The target is a bacterial transglycosylase SLT domain-containing protein.

Target sequence: MGLRVAAALIVLTALAPNVHGYCFKKAGARYGISPLLLKAISDVESNGDIHAVNYNAASGTVDIGHMQINSFWKKHLGAHYATLFDACYCTMVGAWILKQCIARYGYDWDAVACYHTGCGVADAKSRAKRKRGLAYIRKVKKRLAAAKQP

Starting binder: DDDDDFSEDDDENSPLFRALLALYKAIVSGKASPKDYKLQKKLSKKAKSKKFWKKFLKRLRKN

The two are predicted to dock like this:
Amino acid sequence: MGLRVAAALIVLTALAPNVHGYCFKKAGARYGISPLLLKAISDVESNGDIHAVNYNAASGTVDIGHMQINSFWKKHLGAHYATLFDACYCTMVGAWILKQCIARYGYDWDAVACYHTGCGVADAKSRAKRKRGLAYIRKVKKRLAAAKQP
Amino acid sequence: DDDDDFSEDDDENSPLFRALLALYKAIVSGKASPKDYKLQKKLSKKAKSKKFWKKFLKRLRKN
Repeated sequence: MGLRVAAALIVLTALAPNVHGYCFKKAGARYGISPLLLKAISDVESNGDIHAVNYNAASGTVDIGHMQINSFWKKHLGAHYATLFDACYCTMVGAWILKQCIARYGYDWDAVACYHTGCGVADAKSRAKRKRGLAYIRKVKKRLAAAKQP
Repeated sequence: DDDDDFSEDDDENSPLFRALLALYKAIVSGKASPKDYKLQKKLSKKAKSKKFWKKFLKRLRKN
């Protein structure tokens, strides 16, 4: 009796809007985050470019992979740092980082700003950081709105 | 679809492939200079094939 329901749910999960190899559905299920939100972040960060590299001259850091993971996380990832150029692994790491922001701010737009700037909008100590957080939220909202249209 | 039809640009021994691999290894090891990042962006534009990048990422993951 219950096994038929479980099989139906597995098939439905496999047909979700996740792009093959990116694991937005898998990461969303694991961390309690909308796969559409994770995809929207990927689109804003890199347009889904799995080989993306962006150097931050002011801080001497680099953002890599389609989720644009900052080199701050290199020590945490250790031997797996180069794996960030794998689409699925990068999504899993990005979702985990967003989960840390969600733990601080709730499942809210401040958590999305935190993904980009390191803090929620209200916690930004400078006008420039606050503006970057707000602009990031606007970009993600725009991508989410486009994804929901038929 | 033609899995065995390689151009020299898709060859793992091609100058473009080897240069990009060295640059990405320098990036992940933290040894890349600002000039390396500029060169990486320039050379990445020359590698437009999905086949090239699929092979590239497999090779990068091995090492």

All structures here are predicted, and every verdict on binding is computed from them rather than measured.

What does p.Val28Phe, in the binder's first helix, do to the starting design?

Predicted affinity is far lower. Val28 rests against the target's Tyr81 and Ala82, and its backbone hydrogen-bonds to the target's Lys74. With phenylalanine, no reliable complex is modelled, perhaps because the ring is too bulky. The starting design remains the parent sequence, the best so far and the basis for the next change.

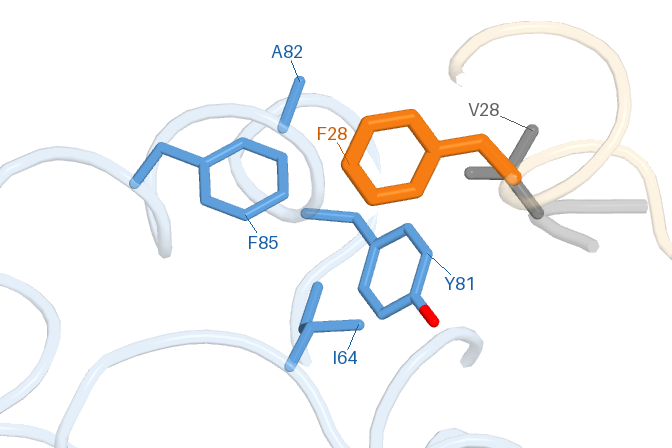
The p.Val28Phe change beside target Ile64, Tyr81, Ala82 and Phe85, with the old side chain gray, the new one orange and target residues blue. Dashes in these pictures mark polar contacts in a single prediction; some don't hold up in repeat predictions, and the text doesn't count them.

How does p.Leu60Phe, in the third helix, fare?

It gives higher predicted affinity and becomes the parent sequence. Leucine touches only the target's Phe85, while phenylalanine also reaches Ala82. The broad ring probably covers more of this hydrophobic patch.

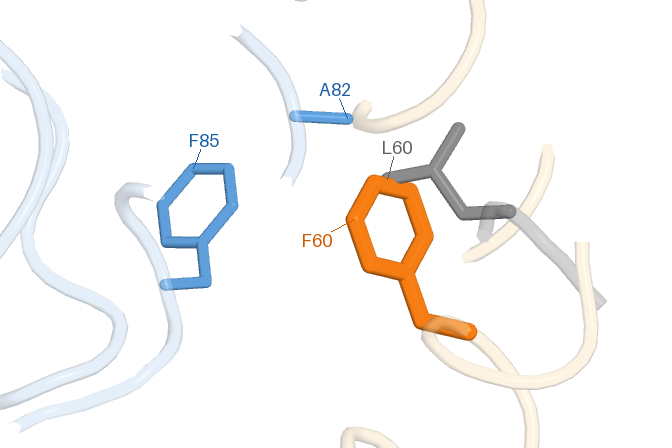
The p.Leu60Phe change with target Ala82 and Phe85.

What follows from p.Val28Pro?

Predicted affinity is much lower. In the parent sequence, Val28 meets the target's Tyr81, Ala82 and Phe85, with a backbone hydrogen bond to Lys74. Proline leaves the binder's placement uncertain. It has no amide hydrogen and may distort the helix at this contact.

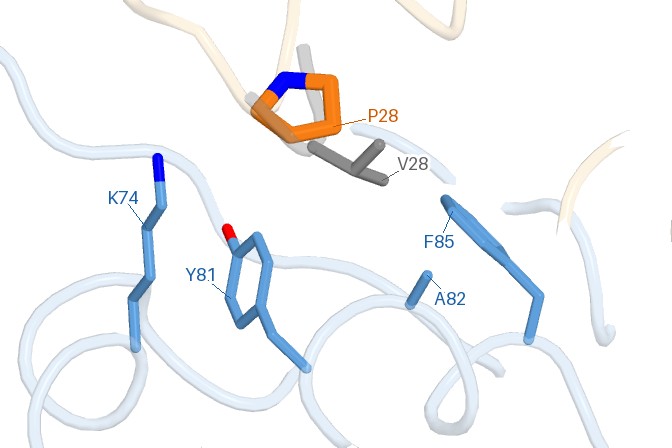
The p.Val28Pro change with target Lys74, Tyr81, Ala82 and Phe85.

What is the effect of p.Trp53Asn, in the binder's third helix?

This design has far lower predicted affinity. Trp53 lies against the target's His51, and with asparagine no dependable binding arrangement emerges. A small polar amide probably cannot replace the indole's wide surface, which may also support the binder's own fold.

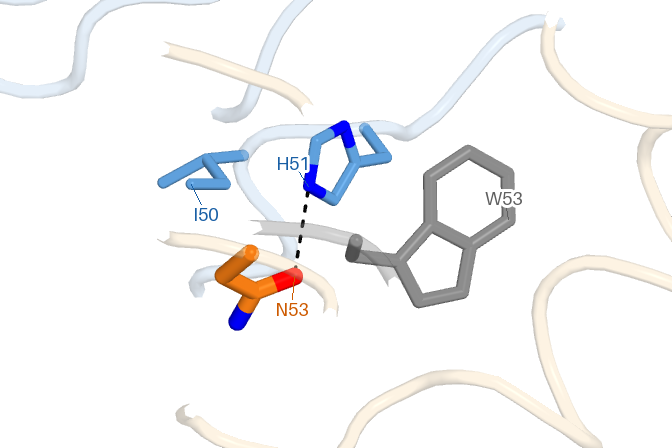
The p.Trp53Asn change with target Ile50 and His51.

What if p.Val28Glu and p.Trp53Asn are made together?

Predicted affinity is far lower than for the parent sequence, and the complex is again uncertain. Glutamate would bring a charge to the target's hydrophobic Tyr81, Ala82 and Phe85, while asparagine removes the ring beside its His51. Since p.Trp53Asn is so damaging alone, the glutamate's own effect cannot be judged.

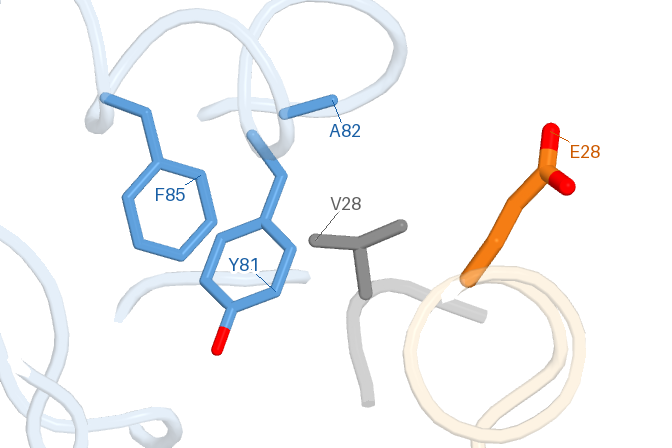
The p.Val28Glu change with target Tyr81, Ala82 and Phe85, the variant laid onto the earlier design's pose.

Does p.Asn63Ser, at the binder's C-terminus, matter?

Predicted affinity is higher, and this design becomes the parent sequence. Neither asparagine nor serine keeps a steady contact with the target, so the contacts do not explain the gain.

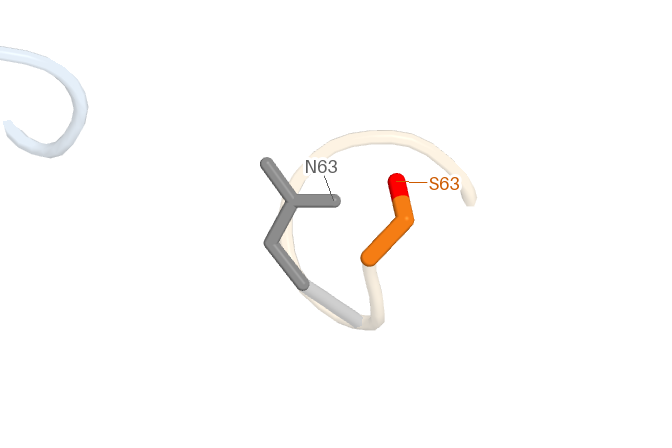
The p.Asn63Ser change, with no target residue close enough to draw.

How do p.Gly30Glu, in the loop after the first helix, and p.Gln40Val, in the second helix, perform together?

The pair has lower predicted affinity and is dropped. Gly30 only grazes the target's Lys74, whereas glutamate lies against it, though without a salt bridge. Meanwhile, Gln40's contact with the target's Val53 disappears with the shorter valine. Lost reach or the loss of a flexible loop glycine could be responsible.

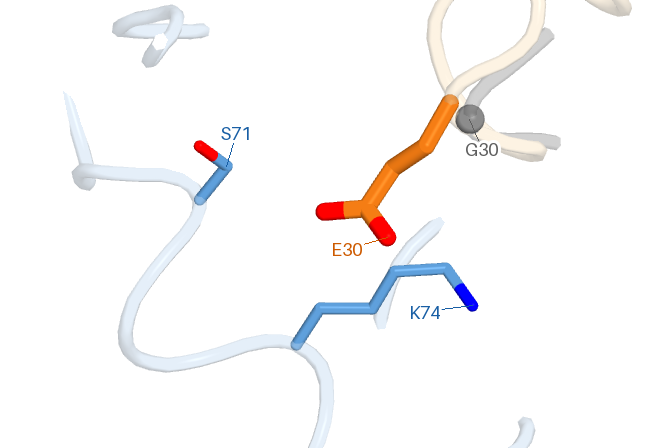
The p.Gly30Glu change with target Ser71 and Lys74.

What happens with p.Tyr24Gln, in the first helix?

Predicted affinity ends up far lower. Tyr24 hydrogen-bonds to the backbone of the target's His51 and touches His51, Val53 and Phe85. Glutamine yields no trustworthy model of the complex. It can form hydrogen bonds, but may be too short to bridge these residues.

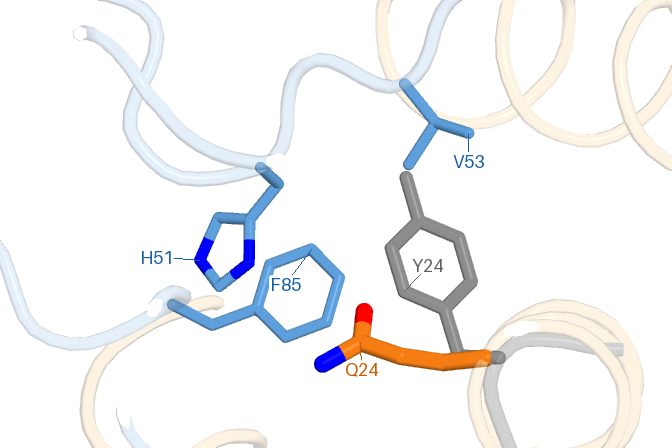
The p.Tyr24Gln change with target His51, Val53 and Phe85.

Where does p.Val28Leu leave the binder?

It leaves predicted affinity much lower. Leucine keeps valine's contacts with the target's Tyr81, Ala82 and Phe85 and makes a backbone hydrogen bond to Lys74. Elsewhere, binder Ile27 gains target Val62 and binder Leu57 gains target Phe85, but binder Phe60 loses target Ala82. The contacts alone hardly explain so large a drop, though the bigger side chain may shift how the helices sit.

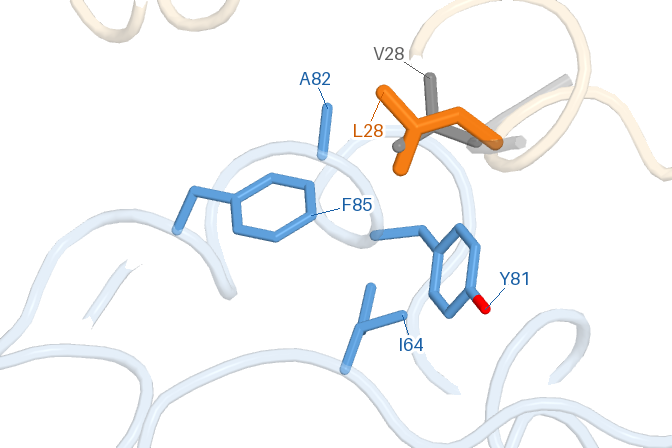
The p.Val28Leu change with target Ile64, Tyr81, Ala82 and Phe85.

What comes of pairing p.Lys25Gln, in the first helix, with p.Arg61Leu, in the third?

Predicted affinity is about the same, and the parent sequence stays. Position 25 has no lasting target contact either way. Arg61 forms a salt bridge with the target's Asp86, which leucine gives up while still touching Asp86 and adding Phe85. The new hydrophobic contact may offset the lost charge pair.

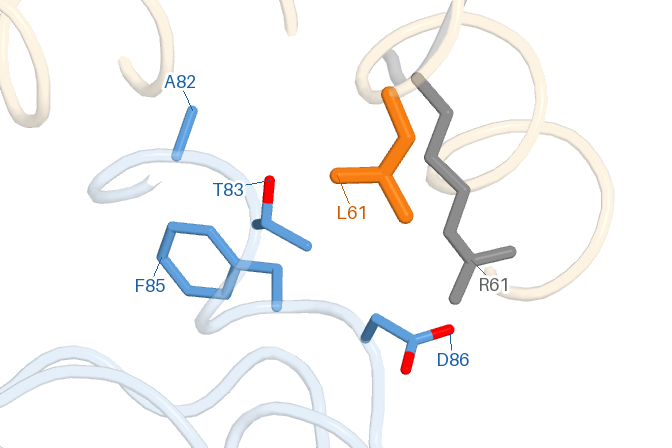
The p.Arg61Leu change with target Ala82, Thr83, Phe85 and Asp86.

How does p.Tyr37Leu, in the second helix, compare with the parent sequence?

Its predicted affinity is far lower. Tyr37 spans Val53, Tyr55 and Val62 on the target's strands. Leucine keeps the latter two but loses Val53, suggesting that this surface needs a ring's breadth as well as hydrophobicity.

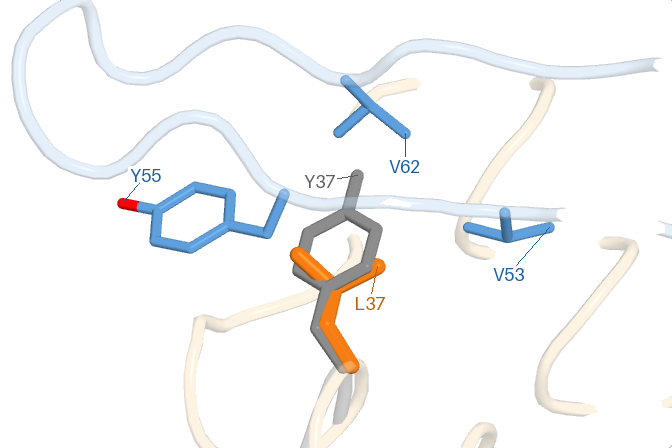
The p.Tyr37Leu change with target Val53, Tyr55 and Val62.

What about p.Tyr37Glu with p.Lys41Glu, one helical turn apart?

Much lower affinity is predicted, with no convincing placement of the binder. In the parent sequence, Tyr37 covers the target's strands and Lys41 hydrogen-bonds to the target's Asn54 and the backbone of its Val53. Glutamate offers neither a ring nor lysine's hydrogen-bond donor, so either change could contribute.

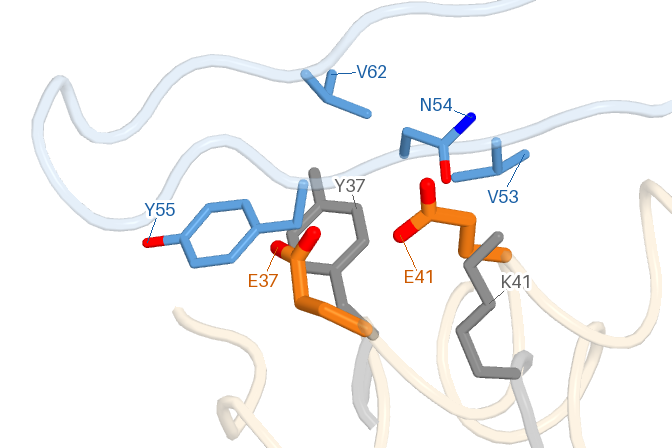
The p.Tyr37Glu and p.Lys41Glu changes with target Val53, Asn54, Tyr55 and Val62, the variant laid onto the earlier design's pose.

What results from p.Ala26Lys, in the first helix, plus p.Ser33Thr, in the following loop?

Predicted affinity is higher, and both changes enter the parent sequence. Neither position holds a steady target contact before or after. The gain therefore has no explanation in the contacts, and neither change can be credited alone.

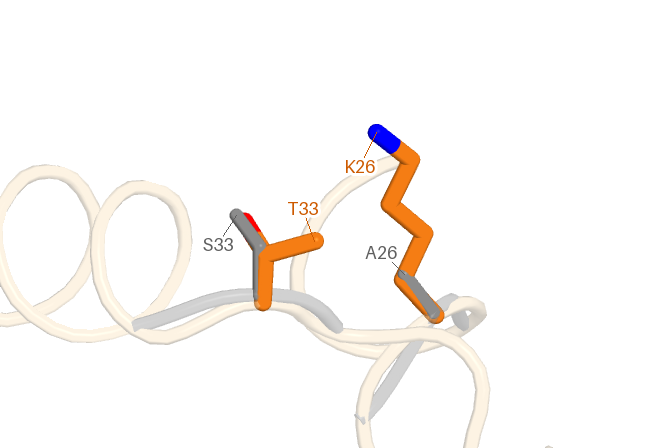
The p.Ala26Lys and p.Ser33Thr changes, with no target residue close enough to draw.

How does a design with p.Val28Thr and p.Gln40His do?

Predicted affinity is essentially unchanged, and neither change is kept. Threonine, shaped much like valine, retains the target's Tyr81, Ala82 and Phe85, and histidine retains glutamine's contact with its Val53. Binder Lys41 loses both hydrogen bonds without an evident net cost. Set beside phenylalanine and leucine, threonine suggests that size and shape matter more at position 28 than strict hydrophobicity.

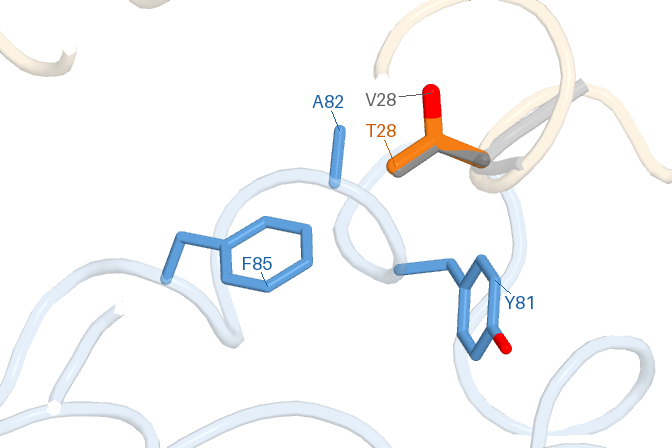
The p.Val28Thr change with target Tyr81, Ala82 and Phe85.

Do p.Asp5Glu and p.Phe6Asp, in the binder's N-terminal tail, make a difference?

Predicted affinity stays about level, so the parent sequence stands. The tail becomes more acidic and loses a ring, but neither position engages the target consistently in either design.

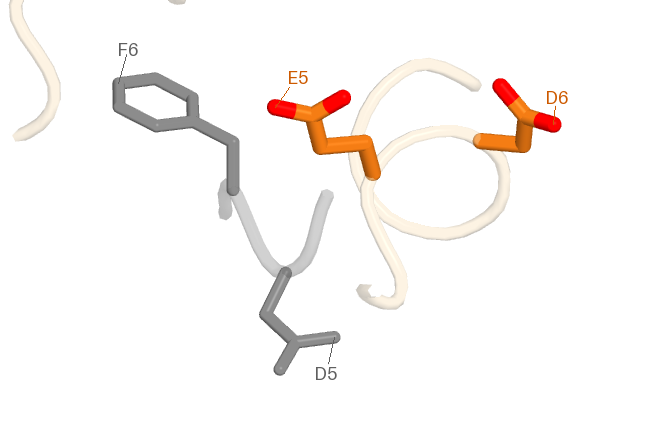
The p.Asp5Glu and p.Phe6Asp changes, the old binder laid onto the new pose, with no target residue close enough to draw.

What is the outcome of p.Gln40Ile with p.Phe60Met?

Predicted affinity is far lower. Isoleucine only brushes the target's Val53, which glutamine contacts. Methionine loses the target's Phe85 and scarcely reaches its Ala82. Binder Val28 also loses target Phe85, binder Leu57 loses target Ile50, and binder Lys41 loses its hydrogen bond to the target's Val53 backbone. The interface seems to loosen broadly, with neither change isolated as the cause.

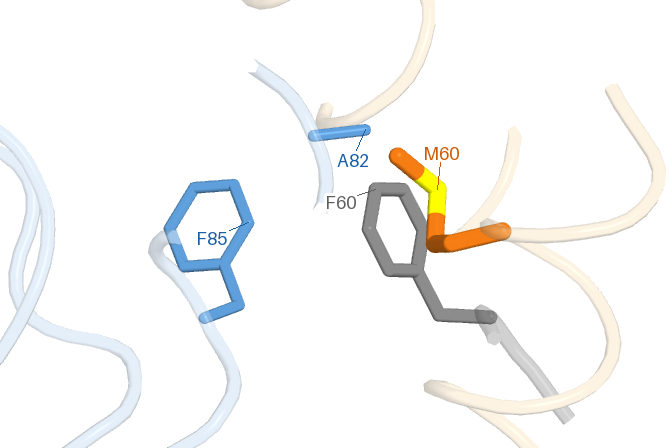
The p.Phe60Met change with target Ala82 and Phe85.

How does the binder respond to p.Tyr37Met with p.Phe60Trp?

The combination has much lower predicted affinity. Methionine keeps the target's Val53 and Tyr55 but trades Val62 for Asn54. Tryptophan keeps the target's Ala82 and Phe85, although binder Val28 loses Phe85. Removing the ring at 37 may hurt, as it seems to with leucine, but crowding by tryptophan is also possible.

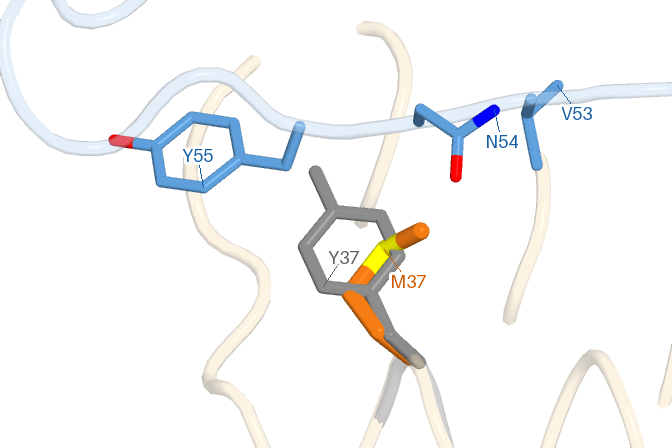
The p.Tyr37Met change with target Val53, Asn54 and Tyr55, the old binder laid onto the new pose.

What do p.Tyr24Arg and p.Arg61Lys do together?

They leave predicted affinity roughly the same and are not carried forward. Arg24 hydrogen-bonds to the target's His51 and touches Phe85, but lacks tyrosine's contact with Val53. Lys61 preserves the salt bridge with the target's Asp86, and binder Leu57 moves from target Ile50 to Phe85. Arginine's length and flat tip may mimic tyrosine better than glutamine can.

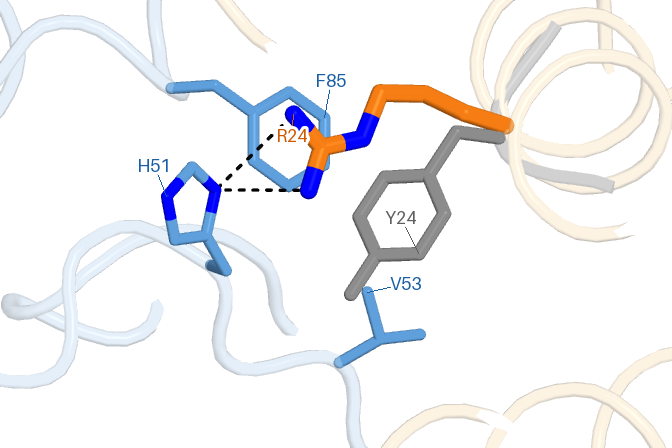
The p.Tyr24Arg change with target His51, Val53 and Phe85.

What does p.Arg18Lys, in the first helix, bring?

Predicted affinity is about the same, and the parent sequence is retained. The positive charge is conserved, and neither side chain makes a steady contact with the target.

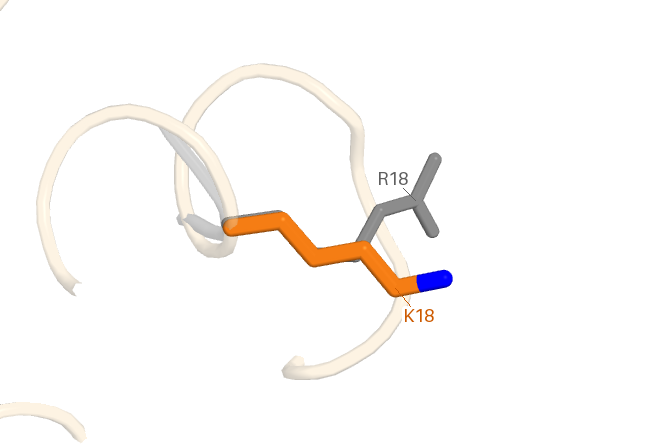
The p.Arg18Lys change, with no target residue close enough to draw.

The best design overall carries p.Ala26Lys, p.Ser33Thr, p.Leu60Phe and p.Asn63Ser. Its predicted affinity is far higher than the starting design's, and its interface is confidently modelled.

Final sequence: DDDDDFSEDDDENSPLFRALLALYKKIVSGKATPKDYKLQKKLSKKAKSKKFWKKFLKRFRKS

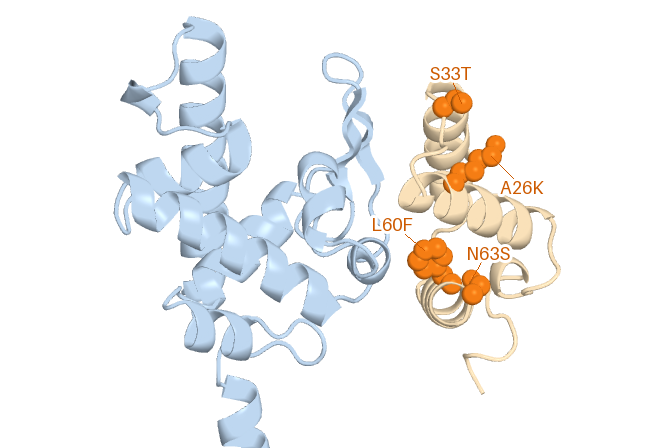
The whole final complex, with the target pale blue, the binder pale orange and side chains that differ from the start as orange spheres.

The predictions favor a binder that covers two target surfaces. Against the helical patch of Tyr81, Ala82 and Phe85, they favor a small branched residue at binder position 28, valine or possibly threonine, with phenylalanine at 60. Against the strands bearing Val53, Tyr55 and Val62, they favor tyrosine at 37. Between these surfaces, the target's His51 is best met by tryptophan at binder position 53 and a long hydrogen-bonding residue at 24, tyrosine or perhaps arginine.

Binder Gln40 and Lys41 add contacts along the strands, and Arg61 pairs with the target's Asp86, though Lys41's hydrogen bonds and the salt bridge each appear dispensable in some combinations. The predictions argue against larger residues or proline at 28, giving up the ring at 37, and shorter polar residues at 24 or 53. Valine or isoleucine at 40 and methionine or tryptophan at 60 are also doubtful, although each appears only alongside another change.